Engineer: The target is a bacterial Appr-1-p processing protein, with this sequence: MTPGRATLVELIHRYLGGLLDPFVSLLEVHKLMYFMQEAGEPLRLKYKKAPYGPYAENLRHVLNAIEGHLISGYADGGDAPEKNLQLVPGAIKDATVFLAAHADTSARFNQVTNLVEGFESPFGLELLATVHWVIKYERAASLDEVVKHIYTWNNHKQQFTPRQIGIAINVLSQKGWVEV

The starting minibinder is: SLIEEAEEVLKGDLEAFLKFVKENEDELRELFAEFLSDEAFEFMLLQSPEERKKIFRRRLEKVKRR

Here is the predicted structure of the unmutated complex.
């Protein structure tokens, strides 16, 4: 068990903890790990602007390493955003044991789970991560600028209304993830 | 109680659930306030009816555990 593997397993477990569905999409996993790294976890992930928001190609190495042991559904390592993953029974026990001595990582889990509360869907997480990216890395400084940056990203981003974008800005700002 | 009523409408059809949320919005906002900001509650109301029901169920379970 490595820190990155334990972090991924624990994040999925916490994210699914209140949901009746045992599946999490690959898109959701990427965004959870995005925020975990943005909270300060030294995951060494290389996030870039991609069609469905921030995406780290090198996350595939962690997913491939744990497929069949800690998660299932990643299969051939494809990157389809709707690909469904689930935890293998008992996977969280190993991650919990490993993380017992990592208080800073535990605090970052709480920050991420507090942020995504109310946004637990591929749509909600893509919105949060996309808004975070354009504010932090593209320096958008107002609702109008954030909307412009998001709609310039690609046509898919037009699914997010200015009101939904405004809500995401306020949540990210109030919880200390961005300054706008 | 509002919690018992919410549990009952979650078992029913989607139309009954949507009507219940619309009629009790202020009380539900207050019930969930410990776990959801006003913005997160508003975002929940803007999602598709099916997604709203899923998120609502999760939040109700959190309230029941405190």
């Amino acid at each position: 068990m490595t820190p990155g593997r334990a972090t991924l397993v624990e994040l999925i477990h916490r994210y699914l903890g209140g949901l009746l569905d045992p599946f999490v999409s690959l898109l959701e996993v990427h965004k959870l790990m995005y925020f975990m790294q943005e909270a300060g976890e030294p995951l060494r992930l290389k996030y870039k602007k991609a069609p469905y928001g921030p995406y780290a190609e090198n996350l595939r190495h962690v997913l491939n390493a744990i497929e069949g042991h800690l998660i299932s559904g990643y299969a051939d390592g494809g990157d389809a955003p709707e690909k469904n993953l689930q935890l293998v029974p008992g996977a969280i026990k190993d991650a919990t044991v490993f993380l017992a001595a990592h208080a800073d990582t535990s605090a970052r889990f709480n920050q991420v789970t507090n942020l995504v509360e109310g946004f637990e869907s591929p749509f909600g997480l893509e919105l949060l991560a996309t808004v975070h990216w354009v504010i932090k890395y593209e320096r958008a400084a107002s609702l109008d600028e954030v909307v412009k940056h998001i709609y310039t990203w690609n046509n898919h981003k037009q699914q997010f209304t200015p009101r939904q974008i405004g809500i995401a800005i306020n949540v990210l700002s109030q919880k200390g993830w961005v300054e706008v | 109680s509002l919690i018992e009523e919410a549990e009952e409408v979650l078992k029913g059809d989607l139309e009954a659930f949507l009507k219940f949320v619309k009629e009790n919005e202020d009380e539900l906002r207050e019930l969930f306030a410990e776990f959801l900001s006003d913005e997160a509650f508003e975002f929940m109301l803007l999602q598709s009816p099916e997604e709203r029901k899923k998120i609502f169920r999760r939040r109700l379970e959190k309230v029941k555990r405190r």

Analyst: Every structure and effect here is computed rather than measured, resting on how a structure prediction model rates the interface.

Engineer: What does E42H/L46A/E51R do to the starting binder?

Analyst: It is predicted to be harmful. In the binder's third helix, E42 forms a salt bridge with target R163 and touches I167, while L46 leans against that same arginine. E51, in the fourth helix, only grazes target S121. The variant has no reliable placement on the target, so its contacts cannot be read, and no single change can be blamed.

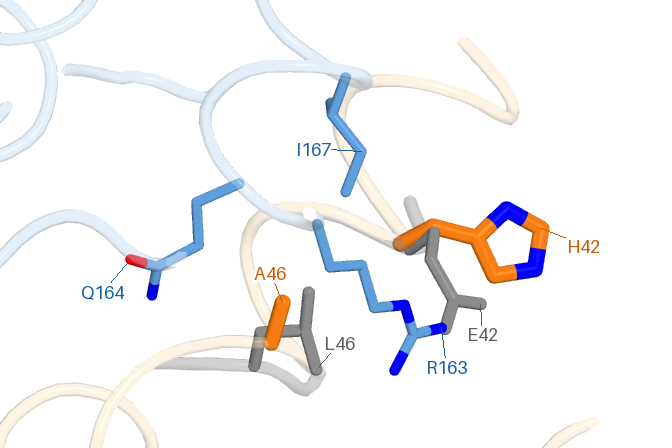
L46A and E42H beside target R163, Q164 and I167, with old side chains gray, new ones orange and target residues blue. Dashes in these pictures mark polar contacts in a single prediction; the text goes by what most predictions agree on, which may be fewer bonds.

Engineer: What about E51D/K54R, both in the fourth helix?

Analyst: The pair is predicted to be very helpful and becomes the incumbent. K54 has no stable partner, whereas R54 lies against target L19, forms a salt bridge with E28 and hydrogen-bonds to the E120 backbone. Arginine's broad guanidinium group suits several polar partners at once. The shorter D51 settles against target S121. Binder E39 also trades target Q174 for R163, I167 and N170. The gain belongs to both changes together.

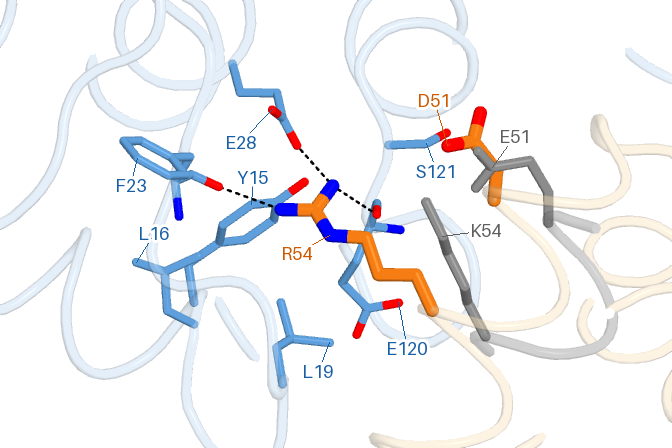
K54R and E51D near target L19, E28, E120 and S121.

Engineer: How does R54Y/I55R/E61M compare with that?

Analyst: It is predicted to be very harmful. Y54 rests against target D21 and loses the arginine's network. Next door, I55 covers target G118 and E120, which R55 exchanges for a hydrogen bond to S121. M61 reaches target L20, where E61 only skims G18. The new contacts probably cannot repay the lost ones.

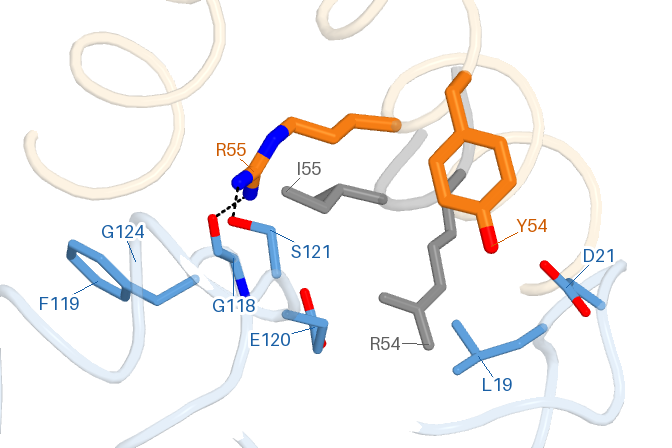
R54Y and I55R among target L19, D21, G118, E120 and S121.

Engineer: And E42F/R54K/K62R?

Analyst: This combination is also predicted to be very harmful. It replaces three salt-bridging residues: E42 pairs with target R163, R54 with E28 and K62 with E117. The latter two changes preserve charge, yet the model finds no dependable binding arrangement, leaving their separate effects unknown.

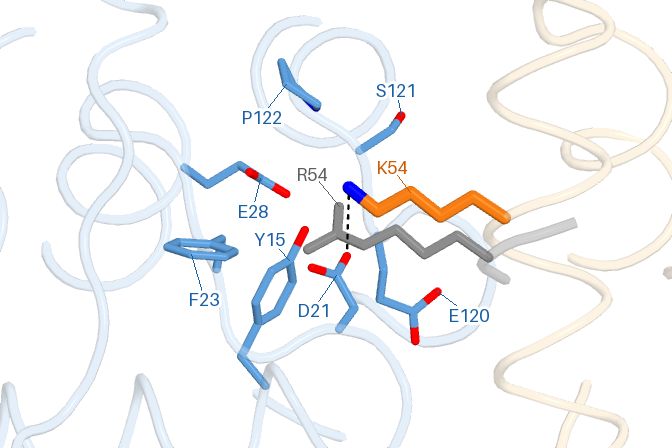
R54K near target D21, F23, E28 and E120.

Engineer: What happens with R54H alone?

Analyst: On its own, it is predicted to be very harmful. Histidine only brushes target D21 and E120, giving up the L19 contact, the E28 salt bridge and the backbone hydrogen bond. It is shorter than arginine and mostly uncharged, so I infer that this site needs reach and a positive group able to donate several hydrogen bonds.

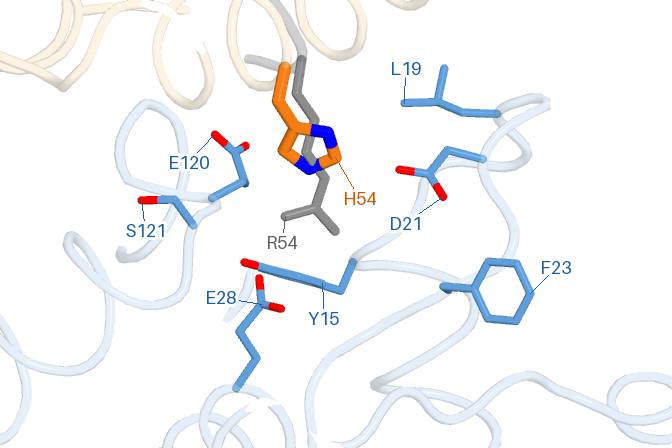
R54H with target L19, D21, E28 and E120.

Engineer: What do you get for E42A/R57F/E61K?

Analyst: Together they are predicted to be harmful. In the fourth helix, F57 adds target L19 to the L20 contact R57 already makes, and K61 stays as remote from G18 as the glutamate. But A42 cannot pair with target R163, and binder E39 loses its bridge to that arginine too. Leaving R163 without those acidic partners may outweigh the added hydrophobic contact.

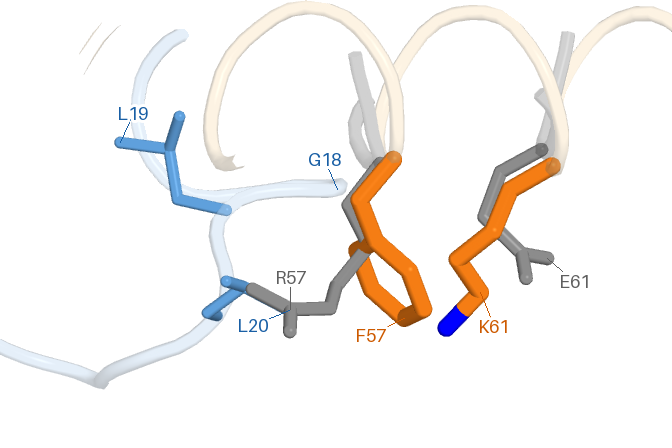
R57F and E61K beside target G18, L19 and L20.

Engineer: How about E39Q, in the third helix?

Analyst: That is predicted to be harmless, with no real gain, so the incumbent stays. The neutral amide keeps the hydrogen bond to target N170 but loses the R163 salt bridge and the I167 contact. Binder E42 draws closer to R163, and L46 engages target Q164. The charge at 39 looks dispensable here, perhaps because E42 already serves the arginine.

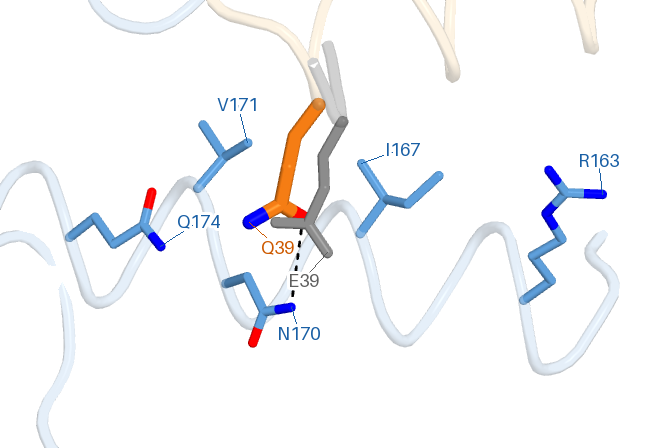
E39Q near target R163, I167 and N170.

Engineer: What is the effect of I55V?

Analyst: The change is predicted to be harmful. Valine touches the same target loop residues, G118 and E120, so the contacts do not explain the drop. Being one carbon smaller, it may fill the space less snugly.

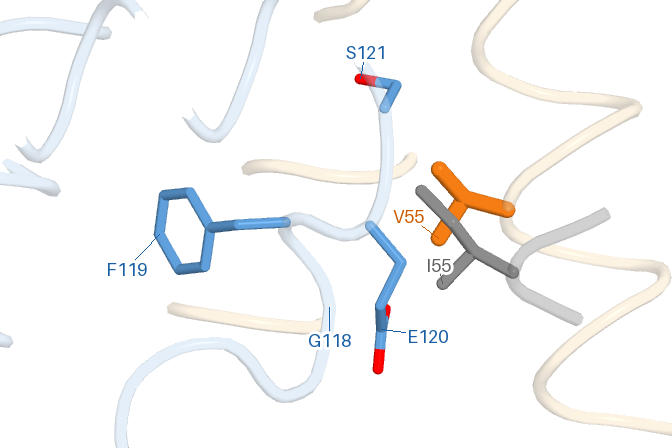
I55V against target G118 and E120.

Engineer: And E42F/D51E/R54K?

Analyst: This variant is predicted to be very harmful. It restores the starting residues at 51 and 54: E51 eases away from target S121, and K54 just grazes D21, reproducing none of the arginine's contacts. F42 loses the bridge to target R163 and hardly meets I167. Positive charge alone seems insufficient at 54, though the accompanying changes cloud that inference.

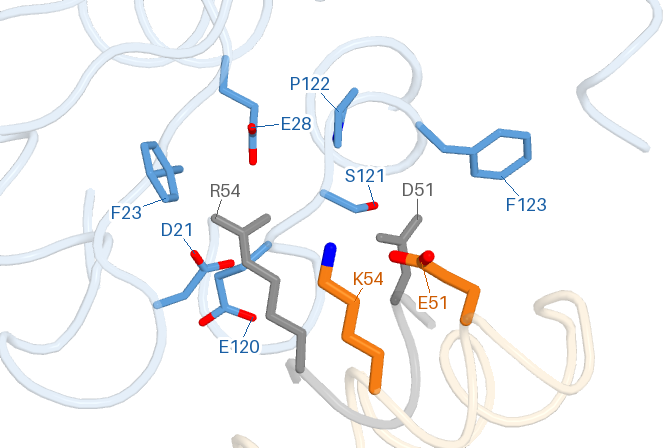
R54K and D51E near target D21, E28, E120 and S121.

Engineer: What does F43L do?

Analyst: It is predicted to be very harmful. F43 projects from the third helix into a largely hydrophobic patch of target F119, F123, G124, L127, Q164 and I167. Leucine is also hydrophobic, but branched rather than flat, and may fit poorly there. With no trustworthy pose for the variant, that remains a guess.

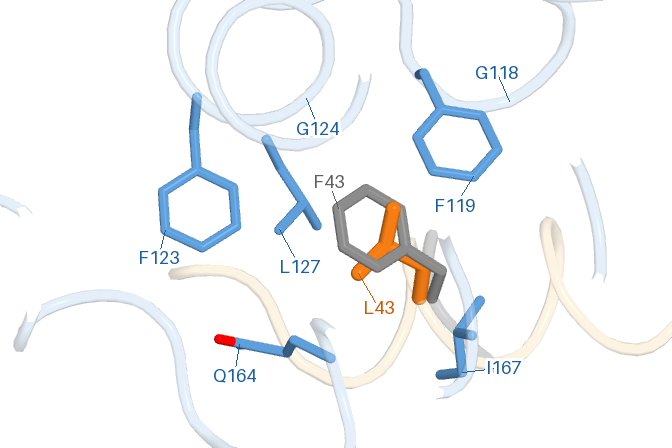
F43L amid target F119, F123, L127 and I167.

Engineer: What about R58K, in the fourth helix?

Analyst: This change is predicted to be helpful, giving a new incumbent. Both residues hydrogen-bond to the backbone of target R14, Y15 and G17, where a helix ends and exposed carbonyls suit a positive group. Lysine gives up the salt bridge to target E120 but nestles along G17, G18 and L19, adding a backbone-to-backbone hydrogen bond with G18. Binder R54 also gains a bridge to target D21. The slimmer side chain may let the loop sit closer.

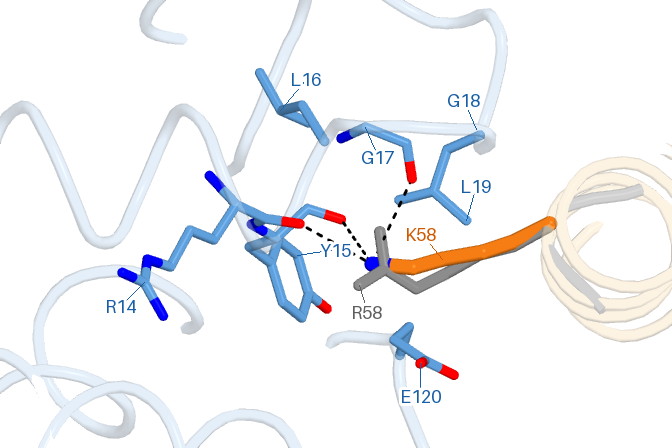
R58K beside target R14, Y15, G17, G18 and L19.

Engineer: And its neighbor, R59Y?

Analyst: It is predicted to be helpful and is carried forward. R59 forms salt bridges with target E117 and E120. Tyrosine instead lies against both and hydrogen-bonds to E120, while binder K58 picks up a salt bridge to that glutamate. Binder L46 gains a backbone hydrogen bond to target Q164. A ring with a hydroxyl can apparently serve this acidic loop better than another positive charge.

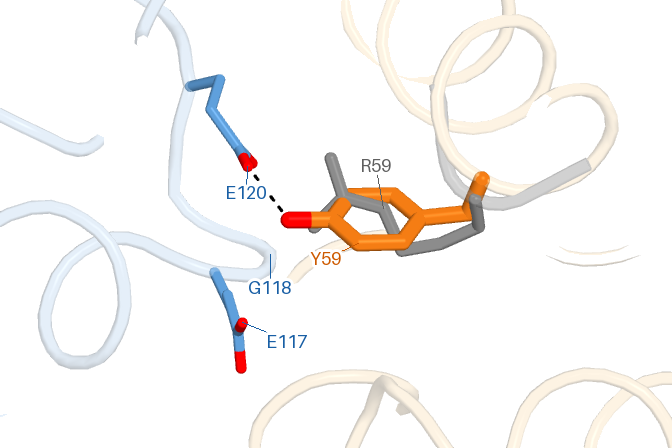
R59Y against target E117 and E120.

Engineer: How does E39Q/M44H/I55N fare?

Analyst: The set is predicted to be very harmful. Q39 stays beside target N170 but loses the hydrogen bond, and H44, like the methionine, scarcely reaches G118. N55 hydrogen-bonds to the target's E120 backbone but leaves G118. Binder L46 and Q47 also let go of target Q164 and F123, respectively. Losing isoleucine's nonpolar bulk is a plausible cause, given I55V, but it is not isolated here.

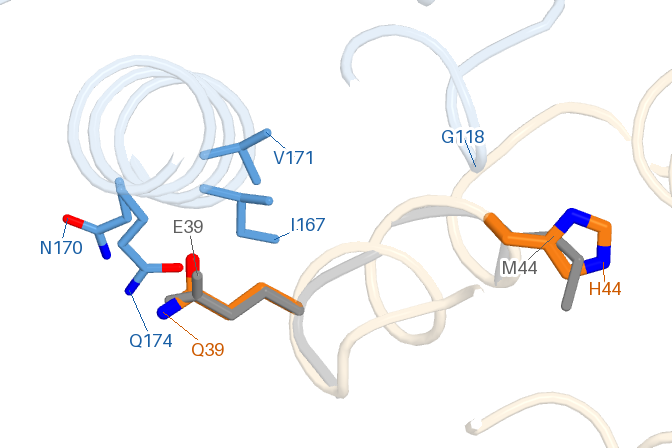
E39Q and M44H near target G118, I167 and N170.

Engineer: What about E39D/A40S/R52Q?

Analyst: These are predicted to be helpful, and all three enter the incumbent. In the third helix, S40 adds a hydroxyl that hydrogen-bonds to the backbone of target E117, which alanine only approaches. The shorter D39 loses its hydrogen bond to target N170, and position 52 has no lasting target contact either way. The serine is the most visible explanation, although it is not tested alone.

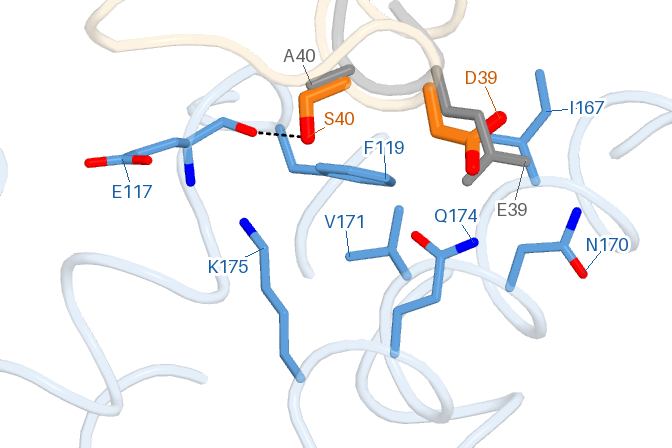
E39D and A40S near target E117, I167 and N170.

Engineer: What does F35Y/Q47F/E61N do?

Analyst: That is predicted to be very harmful. Binder positions 35 and 61 remain at the fringe, near target E117 and G18. Q47, in the loop between the third and fourth helices, hydrogen-bonds to target S121 and the G118 backbone while touching F123. F47 spreads over target F119, S121, F123 and G124 but can make neither bond. Binder S40, L46 and D51 lose interactions too.

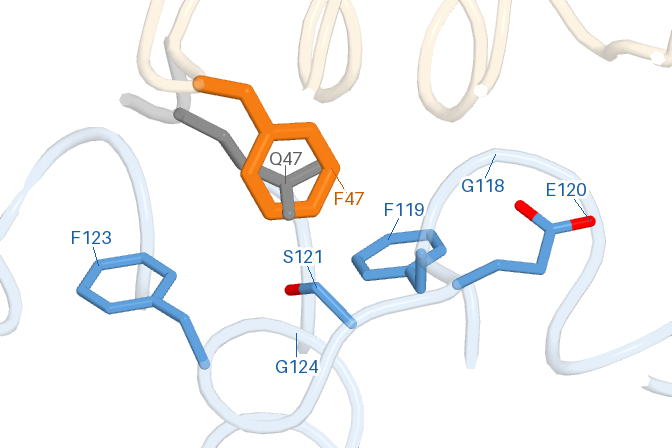
Q47F near target G118, F119, S121 and F123.

Engineer: And Q47F by itself?

Analyst: Alone, it is still predicted to be very harmful, so it needs no help from the other two changes. The ring makes the same exchange, and binder S40, D51 and I55 lose their holds on target E117, S121 and G118. I infer that glutamine's hydrogen bonds position this target loop for several binder residues, which extra hydrophobic surface cannot do.

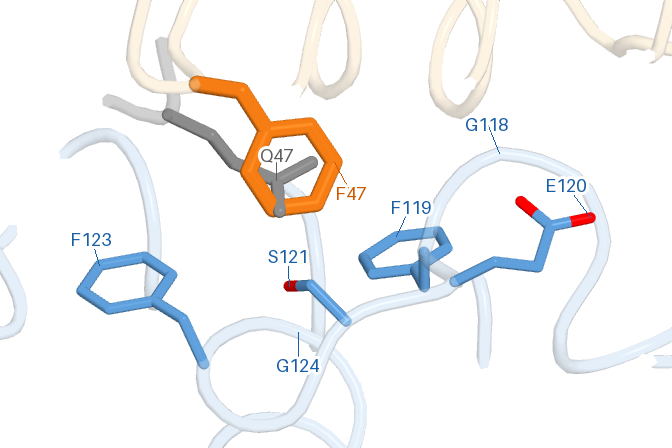
Q47F beside target G118, S121, F123 and G124.

Engineer: How about F43A?

Analyst: It is predicted to be harmless, and the incumbent keeps F43. Alanine retains only target F119 from the patch, while binder M44 gains a backbone-to-backbone hydrogen bond with target G118. The contacts do not explain why alanine is tolerated when leucine is not. Leucine's shape may be awkward, or the changes adopted since then may make the ring less necessary.

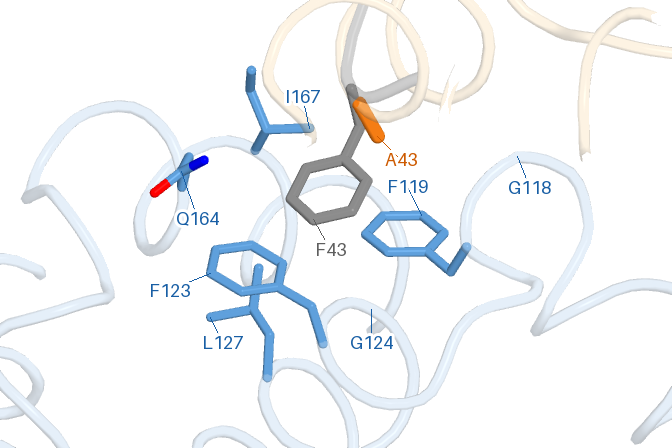
F43A with target G118, F119, F123, L127 and I167.

Engineer: Which design is best overall?

Analyst: The incumbent, carrying E39D/A40S/E51D/R52Q/K54R/R58K/R59Y. It is predicted to be far better than the start, with a confidently modelled interface: SLIEEAEEVLKGDLEAFLKFVKENEDELRELFAEFLSDDSFEFMLLQSPEDQKRIFRKYLEKVKRR

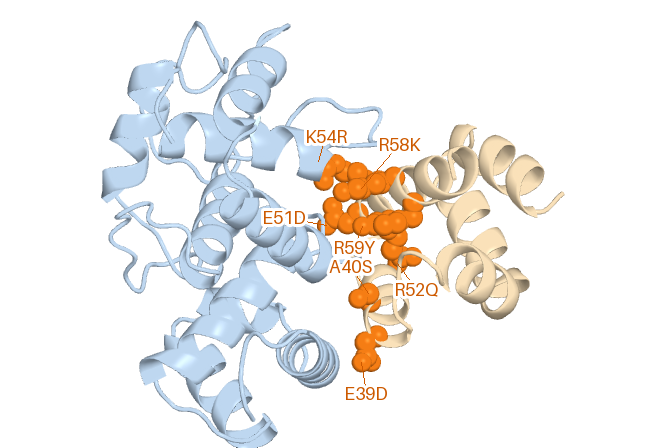
The final complex, with the target pale blue, the binder pale orange and side chains that differ from the start as orange spheres.

Engineer: So what does this target want from a binder?

Analyst: The predictions favor a close, largely polar fit to the target loop from E117 to S121 and the region from Y15 to E28. The clearest preferences on the binder are arginine at 54, reaching target E28 and the E120 backbone, and glutamine at 47, bonding to G118 and S121. They also favor isoleucine at 55 over target G118 and E120, lysine at 58 at the helix end around Y15, and tyrosine at 59 against E117 and E120.

Small polar residues, S40 and D51, suit the target's 117–121 loop, though both are supported only in combination. An acid at binder 42 facing target R163 looks worth keeping, with the same caveat. F43 fills the hydrophobic patch but appears dispensable in the final design, and position 39 can tolerate losing its charge.

The predictions argue against replacing R54, shrinking I55, putting leucine at 43 or trading Q47's hydrogen bonds for an aromatic ring. Touching more of this target is not enough: the favored side chains have the length and shape to meet particular partners, often in its backbone.